User: The target is recombination protein RecR from Roseiflexus castenholzii: MHQPHDLQILPTPVIRLIEELSRLPGVGPKTASRLTFFLLRAPDELPRALANALIGLKQQVQLCSRCYFITQNDLCAICANPARDQRIVCVVEEPLDVVAIERTGVYRGLYHVLHGRIAPLEGMNREDIYFDELLDRVRAEPIDEVIIATNPNLEGEATAFHLQRALAPLGARVTRLARGLPTGGDLEWADPGTLGSALEGRREM

The starting binder is this nanobody: QLQLVESGGGLVQAGGSMRLSCAASRNPNSMYPGWHRQAPGKQRELVAKIWKEDTEKADSVKGRFTISRDNTKNTVYLQMNSLKVEDTAVYYCAAPQPFGKIDYWGQGTQVTVSS

The predicted pose of the binder on its target:
Amino acid sequence: MHQPHDLQILPTPVIRLIEELSRLPGVGPKTASRLTFFLLRAPDELPRALANALIGLKQQVQLCSRCYFITQNDLCAICANPARDQRIVCVVEEPLDVVAIERTGVYRGLYHVLHGRIAPLEGMNREDIYFDELLDRVRAEPIDEVIIATNPNLEGEATAFHLQRALAPLGARVTRLARGLPTGGDLEWADPGTLGSALEGRREM
Amino acid sequence: QLQLVESGGGLVQAGGSMRLSCAASRNPNSMYPGWHRQAPGKQRELVAKIWKEDTEKADSVKGRFTISRDNTKNTVYLQMNSLKVEDTAVYYCAAPQPFGKIDYWGQGTQVTVSS
């Protein structure tokens, strides 16, 4: 639905950019206008570099043939790195989840990116995501452990359940990310699901 | 599996209107449902697609065609107004996904615009 930012007093190229930016998640008409007018006043190099980056994003990025993470090559930088632990695969819903886990600095294994989750109300079934490709990979490669790192919500838990059932006959150890209490929080304010998961995951000291 | 079934095609006089329907066997909302067409001897081309609330149309149909959906019926519509002879083609419903592994296509419906 179009909004008042398409006022007739503005030149068409300005209106067009405001409209296109407004289509981005988290970008409303005010933010889109601020960005557009910033770019209008900026040295020509900046808008040109931005345009080229957008074109390159759509023309040059493809999926890794092994794990379906993003890459410009046949294999992504992670799959191509022989220093990575080749026997552990961490399964995530989206490419940005790989980035989040990499930022921790503590994971040294490989990934598999599903590009979705099982969410029938959204029209997403097992066949619509890279589910079976993970099974094929576990059959073909000497994978010792599959870590299921889907999001801790209804759809992510459903996806984890289906993955565990499908992976169980293949022999790899299947694990799920632990849930715990955030650092600095008060126990009395934790939601019951989180507190229950933390109790179940208690460890000997 | 997602199945897509087109209906509403046929013969129409130039300047007329026609509405195509695409019934999906399950909810296609996480996909880019849309319409493509293929005229005889030409490559298949995008006509219109819808992603959530946003639509995209080919330049050749802007102002004349409108894509919409009815989520309660899992149906996507293409309203075609001011039809021209060059709009004659087989129209296909499609539902590809962003980075998706499967592109779903219908069987197609013939639209013929006579002068």

Where do they meet?

Expert: Mainly along RecR's Leu121 to Glu133 stretch, which offers backbone groups and acidic side chains to the binder's CDR1 and CDR3 loops. CDR3 also reaches target Leu63 and His115, while CDR2 lies near target Arg23. Numbering is sequential along each chain. All structures and binding changes here are computed, not measured.

User: Call the best design so far the template. Is my colleague right that S30R weakens its binding?

Expert: Yes, predicted binding falls. In CDR1, Ser30 hydrogen-bonds to the backbone of target Glu122 and rests against Met124. The mutant cannot be placed reliably, perhaps because arginine is too bulky.

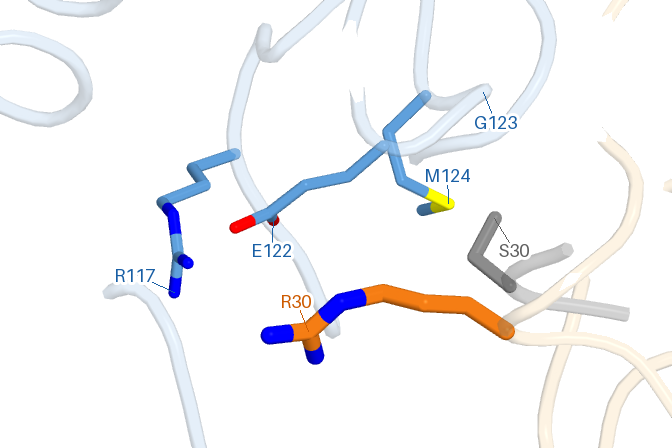
S30R near target Glu122 and Met124, with the old side chain gray, the new orange and target residues blue. Throughout, dashed lines are the polar contacts of just the one model drawn; the description keeps to bonds found in a majority of the models.

User: Tell me what Y104T does to affinity.

Expert: It lowers predicted affinity. Tyr104 in CDR3 hydrogen-bonds to target Asp128. Threonine may be too short to reach, though the mutant's placement is uncertain.

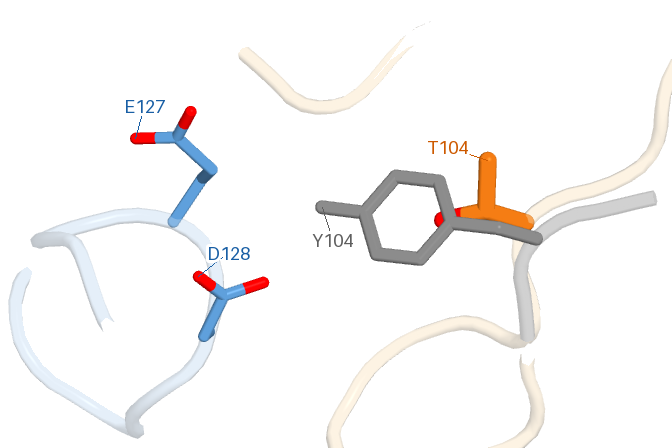
Y104T beside target Glu127 and Asp128.

User: Would Q97N be a step backward?

Expert: Yes, modelled binding worsens. Gln97 in CDR3 lies against target Asp128. Asparagine holds the same amide on a shorter arm, so reach may matter, but no dependable structure emerges.

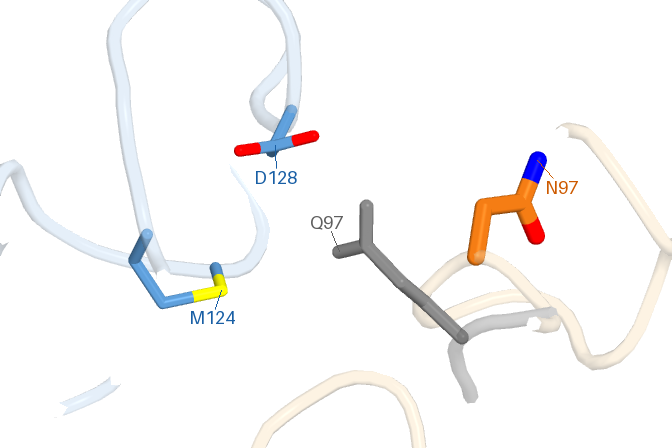
Q97N overlaid on the template's pose, with target Met124 and Asp128.

User: What happens with Y104R?

Expert: Predicted binding stays about level, so the template stands. Arginine replaces the hydrogen bond to target Asp128 with a salt bridge. Possibly offsetting this, the binder shifts: its Gln1 loses a hydrogen bond to target Glu127, and its Arg26 loses bonds to target Gly123 and Asp128.

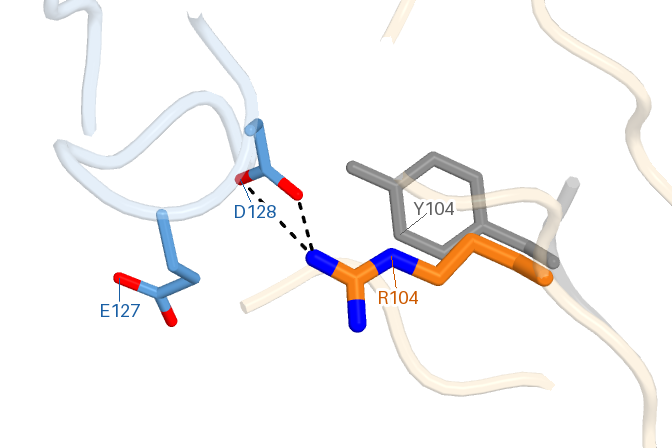
Y104R near target Glu127 and Asp128, with the template overlaid on the new pose.

User: Does E56I bind more poorly, as my colleague thinks?

Expert: No, it is predicted to bind far more strongly and becomes the template. Glu56 in CDR2 has no stable target contact, and isoleucine only grazes target Arg23, while binder Phe99 loses a backbone hydrogen bond to target Tyr130. These contacts do not explain the gain.

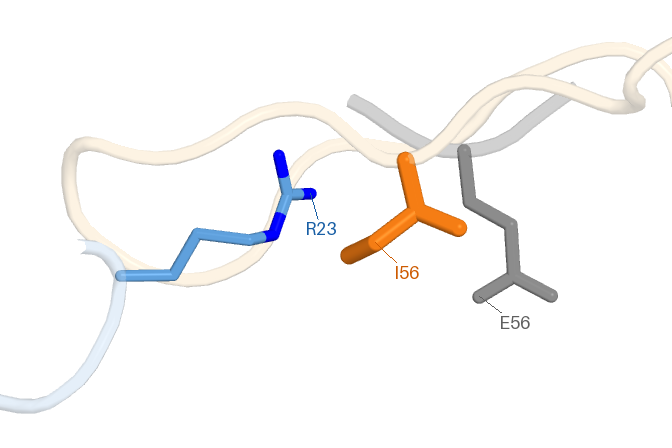
E56I beside target Arg23.

User: What does K101Q do to affinity?

Expert: It lowers predicted affinity sharply. Lys101 in CDR3 forms a salt bridge with target Glu133, hydrogen-bonds to the backbones of Glu127 and Ile129, and leans on Ile129 and Tyr130. The mutant has no reliable placement, plausibly because this acidic patch favors a positive charge.

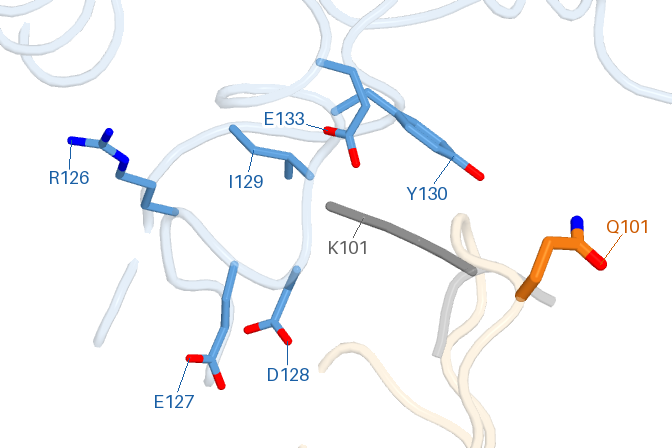
K101Q overlaid on the template's pose, with target Glu127, Ile129, Tyr130 and Glu133.

User: Would Y104T set this template back?

Expert: Yes, computed binding worsens greatly. Here binder Tyr104 hydrogen-bonds to target Glu127, and the shorter threonine again leaves the binding geometry uncertain.

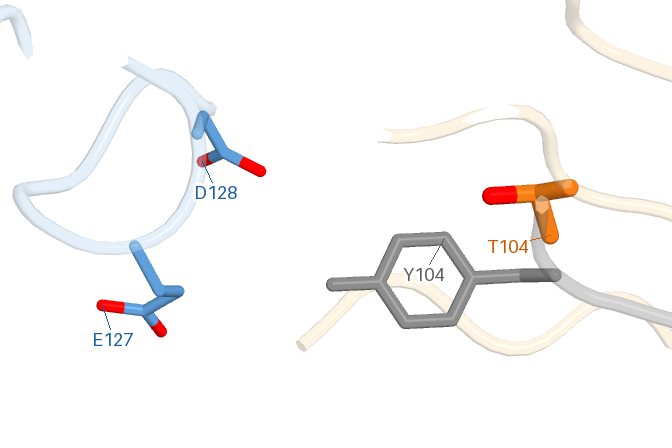
Y104T in the E56I template, beside target Glu127 and Asp128.

User: What happens when the binder carries I56D?

Expert: Predicted binding deteriorates greatly. Aspartate, like isoleucine, only brushes target Arg23. Elsewhere, binder Asp54 loses contact with Arg23, and binder Gln97 and Lys101 lose hydrogen bonds to target Asp128 and Glu127 respectively, although Lys101 settles against target Glu133. Both acidic residues rank far below isoleucine, suggesting that position 56 is better uncharged or hydrophobic.

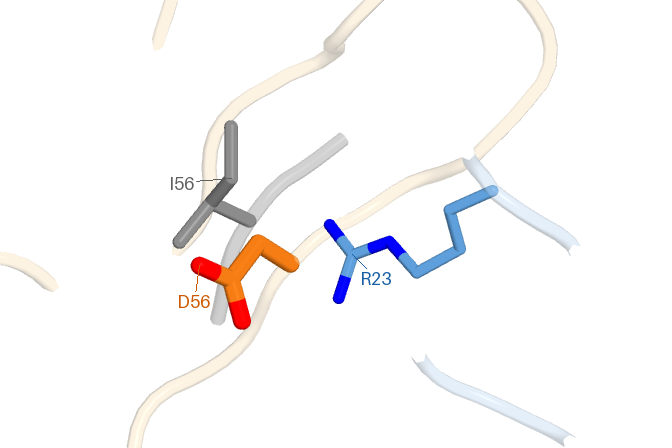
I56D beside target Arg23.

User: My colleague expects Y104R to weaken this template. Is that so?

Expert: Yes, predicted binding is far weaker. Arginine trades tyrosine's hydrogen bond for salt bridges with target Glu127 and Asp128, but binder Gln97 and Lys101 lose hydrogen bonds to that same stretch. Disturbing these neighbors may outweigh the new contacts. A mutation tolerated in one template can be costly in another.

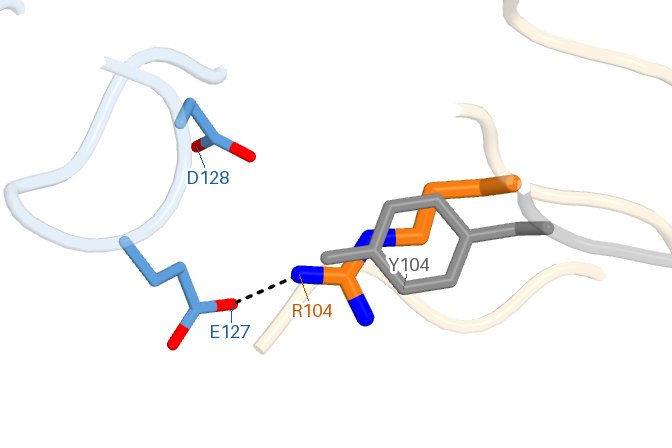
Y104R in the E56I template, beside target Glu127 and Asp128.

User: Tell me how N27H affects affinity.

Expert: Modelled affinity drops steeply. Asn27 in CDR1 hydrogen-bonds to the backbone of target Leu121 and nestles against Gly123. A histidine ring may fit poorly so close to the target's main chain, though the mutant's structure is too uncertain to tell.

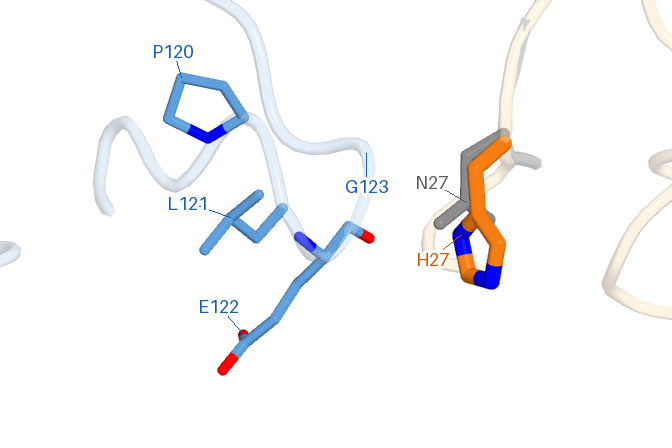
N27H near target Leu121, Glu122 and Gly123.

User: Would F99H be a step backward?

Expert: Yes, a large one in predicted binding. Phe99 in CDR3 rests on target Leu63 and His115. Histidine stays against His115 and adds a hydrogen bond to it, but leaves Leu63, which probably prefers a nonpolar ring. Binder Asp54 and Tyr104 also lose contacts, and a new salt bridge from binder Lys62 to target Glu19 apparently cannot compensate.

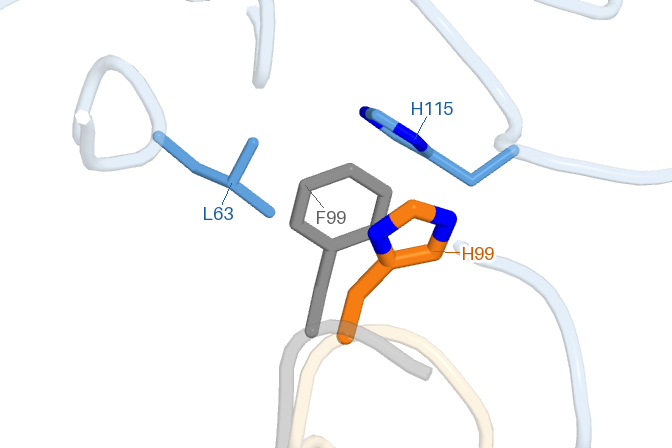
F99H beside target Leu63 and His115.

User: What happens to binding with T55F?

Expert: It is predicted to improve, and this mutant becomes the template, keeping E56I. Thr55 in CDR2 hydrogen-bonds through its backbone to target Arg23, which phenylalanine hardly reaches. The benefit may be indirect: binder Met31 now lies against target Met124 and Asp128, and binder Phe99 exchanges target His115 for Val61. This packing could outweigh the hydrogen bonds that binder Gln97 and Lys101 lose to target Asp128 and Glu127.

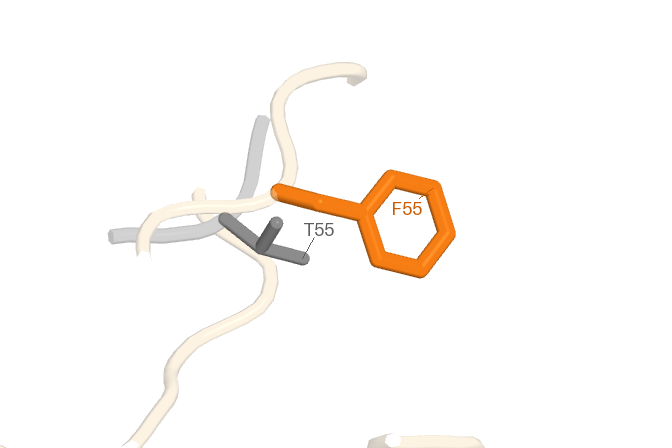
T55F, with no target residue near enough to be drawn.

User: Is my colleague right that the N27W mutant binds more poorly?

Expert: Yes, far more poorly in the prediction. Binder Asn27 bonds to the backbone of target Leu121 and fits against Glu122 and Gly123, whereas tryptophan merely skims Glu122. Binder Ser30 also loses its hydrogen bonds to Glu122, and binder Gln1 its bond to target Glu127. As with histidine, a bulky ring seems to disrupt the fit of CDR1.

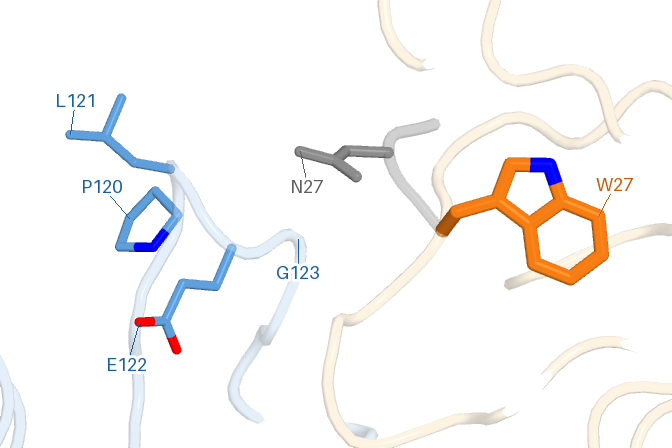
N27W near target Leu121, Glu122 and Gly123.

User: What does N29V do to affinity?

Expert: It leaves computed affinity about unchanged, so the template keeps Asn29. This CDR1 residue makes only glancing contact with target Glu122. Valine sits more firmly against it, but binder Lys101 loses contact with target Asp128 and a hydrogen bond to Ile129, so the changes may cancel.

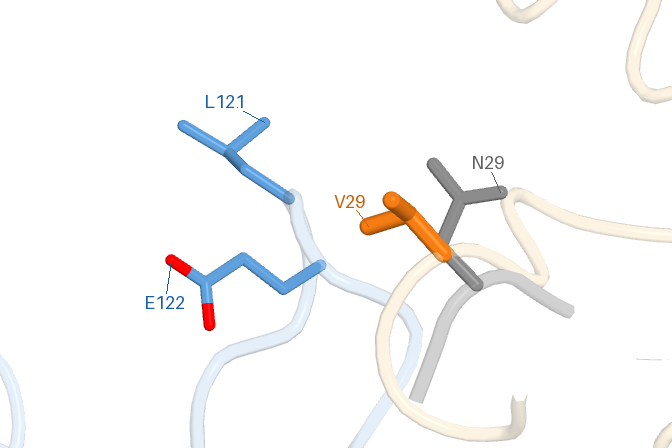
N29V beside target Leu121 and Glu122.

User: Would D54K set the binder back?

Expert: No, predicted binding roughly stands still, and the template is retained. Asp54 in CDR2 lies against target Arg23 and forms a salt bridge with it. Lysine keeps the packing without the bridge. That charge reversal is tolerated suggests this salt bridge contributes little.

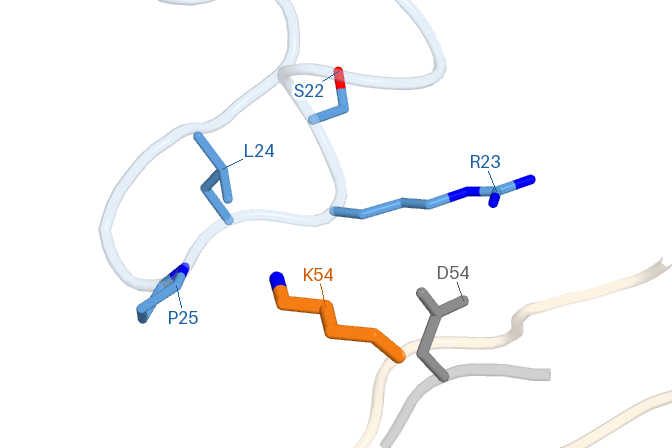
D54K near target Ser22, Arg23, Leu24 and Pro25.

User: What happens when this template carries I56E?

Expert: Predicted binding deteriorates greatly. Where isoleucine only grazes target Arg23, the restored glutamate forms a salt bridge. However, binder Asp54 loses its own bridge to Arg23, and binder Met31 and Phe99 lose contact with target Asp128 and Val61 respectively. An acid again fares poorly here, perhaps by altering how the loops sit.

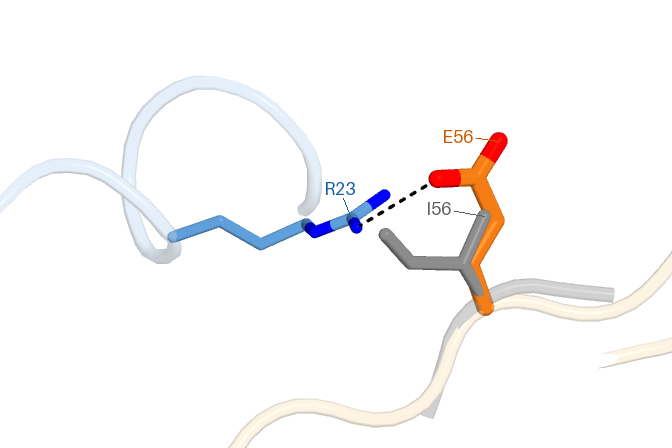
I56E beside target Arg23.

User: Which design ranks highest overall?

Expert: T55F+E56I, which is predicted to bind far better than the start, with moderate confidence in its modelled interface. Its sequence is: QLQLVESGGGLVQAGGSMRLSCAASRNPNSMYPGWHRQAPGKQRELVAKIWKEDFIKADSVKGRFTISRDNTKNTVYLQMNSLKVEDTAVYYCAAPQPFGKIDYWGQGTQVTVSS

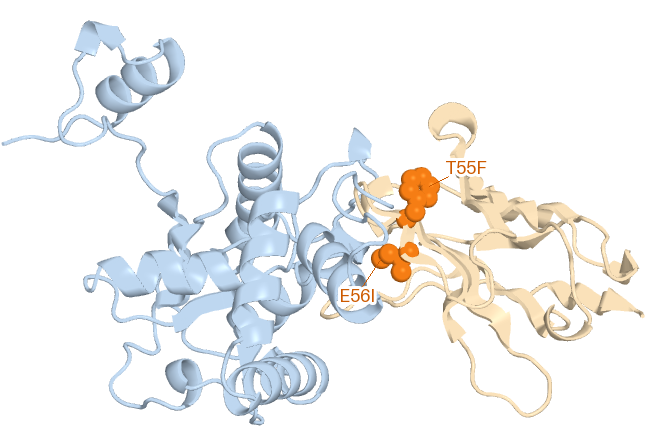
The whole final complex, with the target pale blue, the binder pale orange and the T55F+E56I side chains as orange spheres.

User: So what does this target want from a binder?

Expert: The predictions favor positive charges and hydrogen-bond donors facing its acidic stretch. Binder Arg26 pairs with target Glu127 and Asp128, binder Lys101 with target Glu133, and binder Tyr104 bonds to target Asp128. Compact polar side chains, Asn27 and Ser30, suit the target backbone at Leu121 and Glu122. Nonpolar packing comes from binder Met31 on target Met124, and binder Phe99 on target Val61 to Leu63. In CDR2, hydrophobic Phe55 and Ile56 are favored despite little direct contact, while positions 29 and 54 tolerate the mutations tried.

The predictions argue against bulky residues at binder positions 27 and 30, acids at 56, shorter side chains at 97 and 104, a polar ring at 99 and loss of the charge at 101. They also caution against counting on an added salt bridge, since those at 56 and 104 come with losses elsewhere and no predicted gain.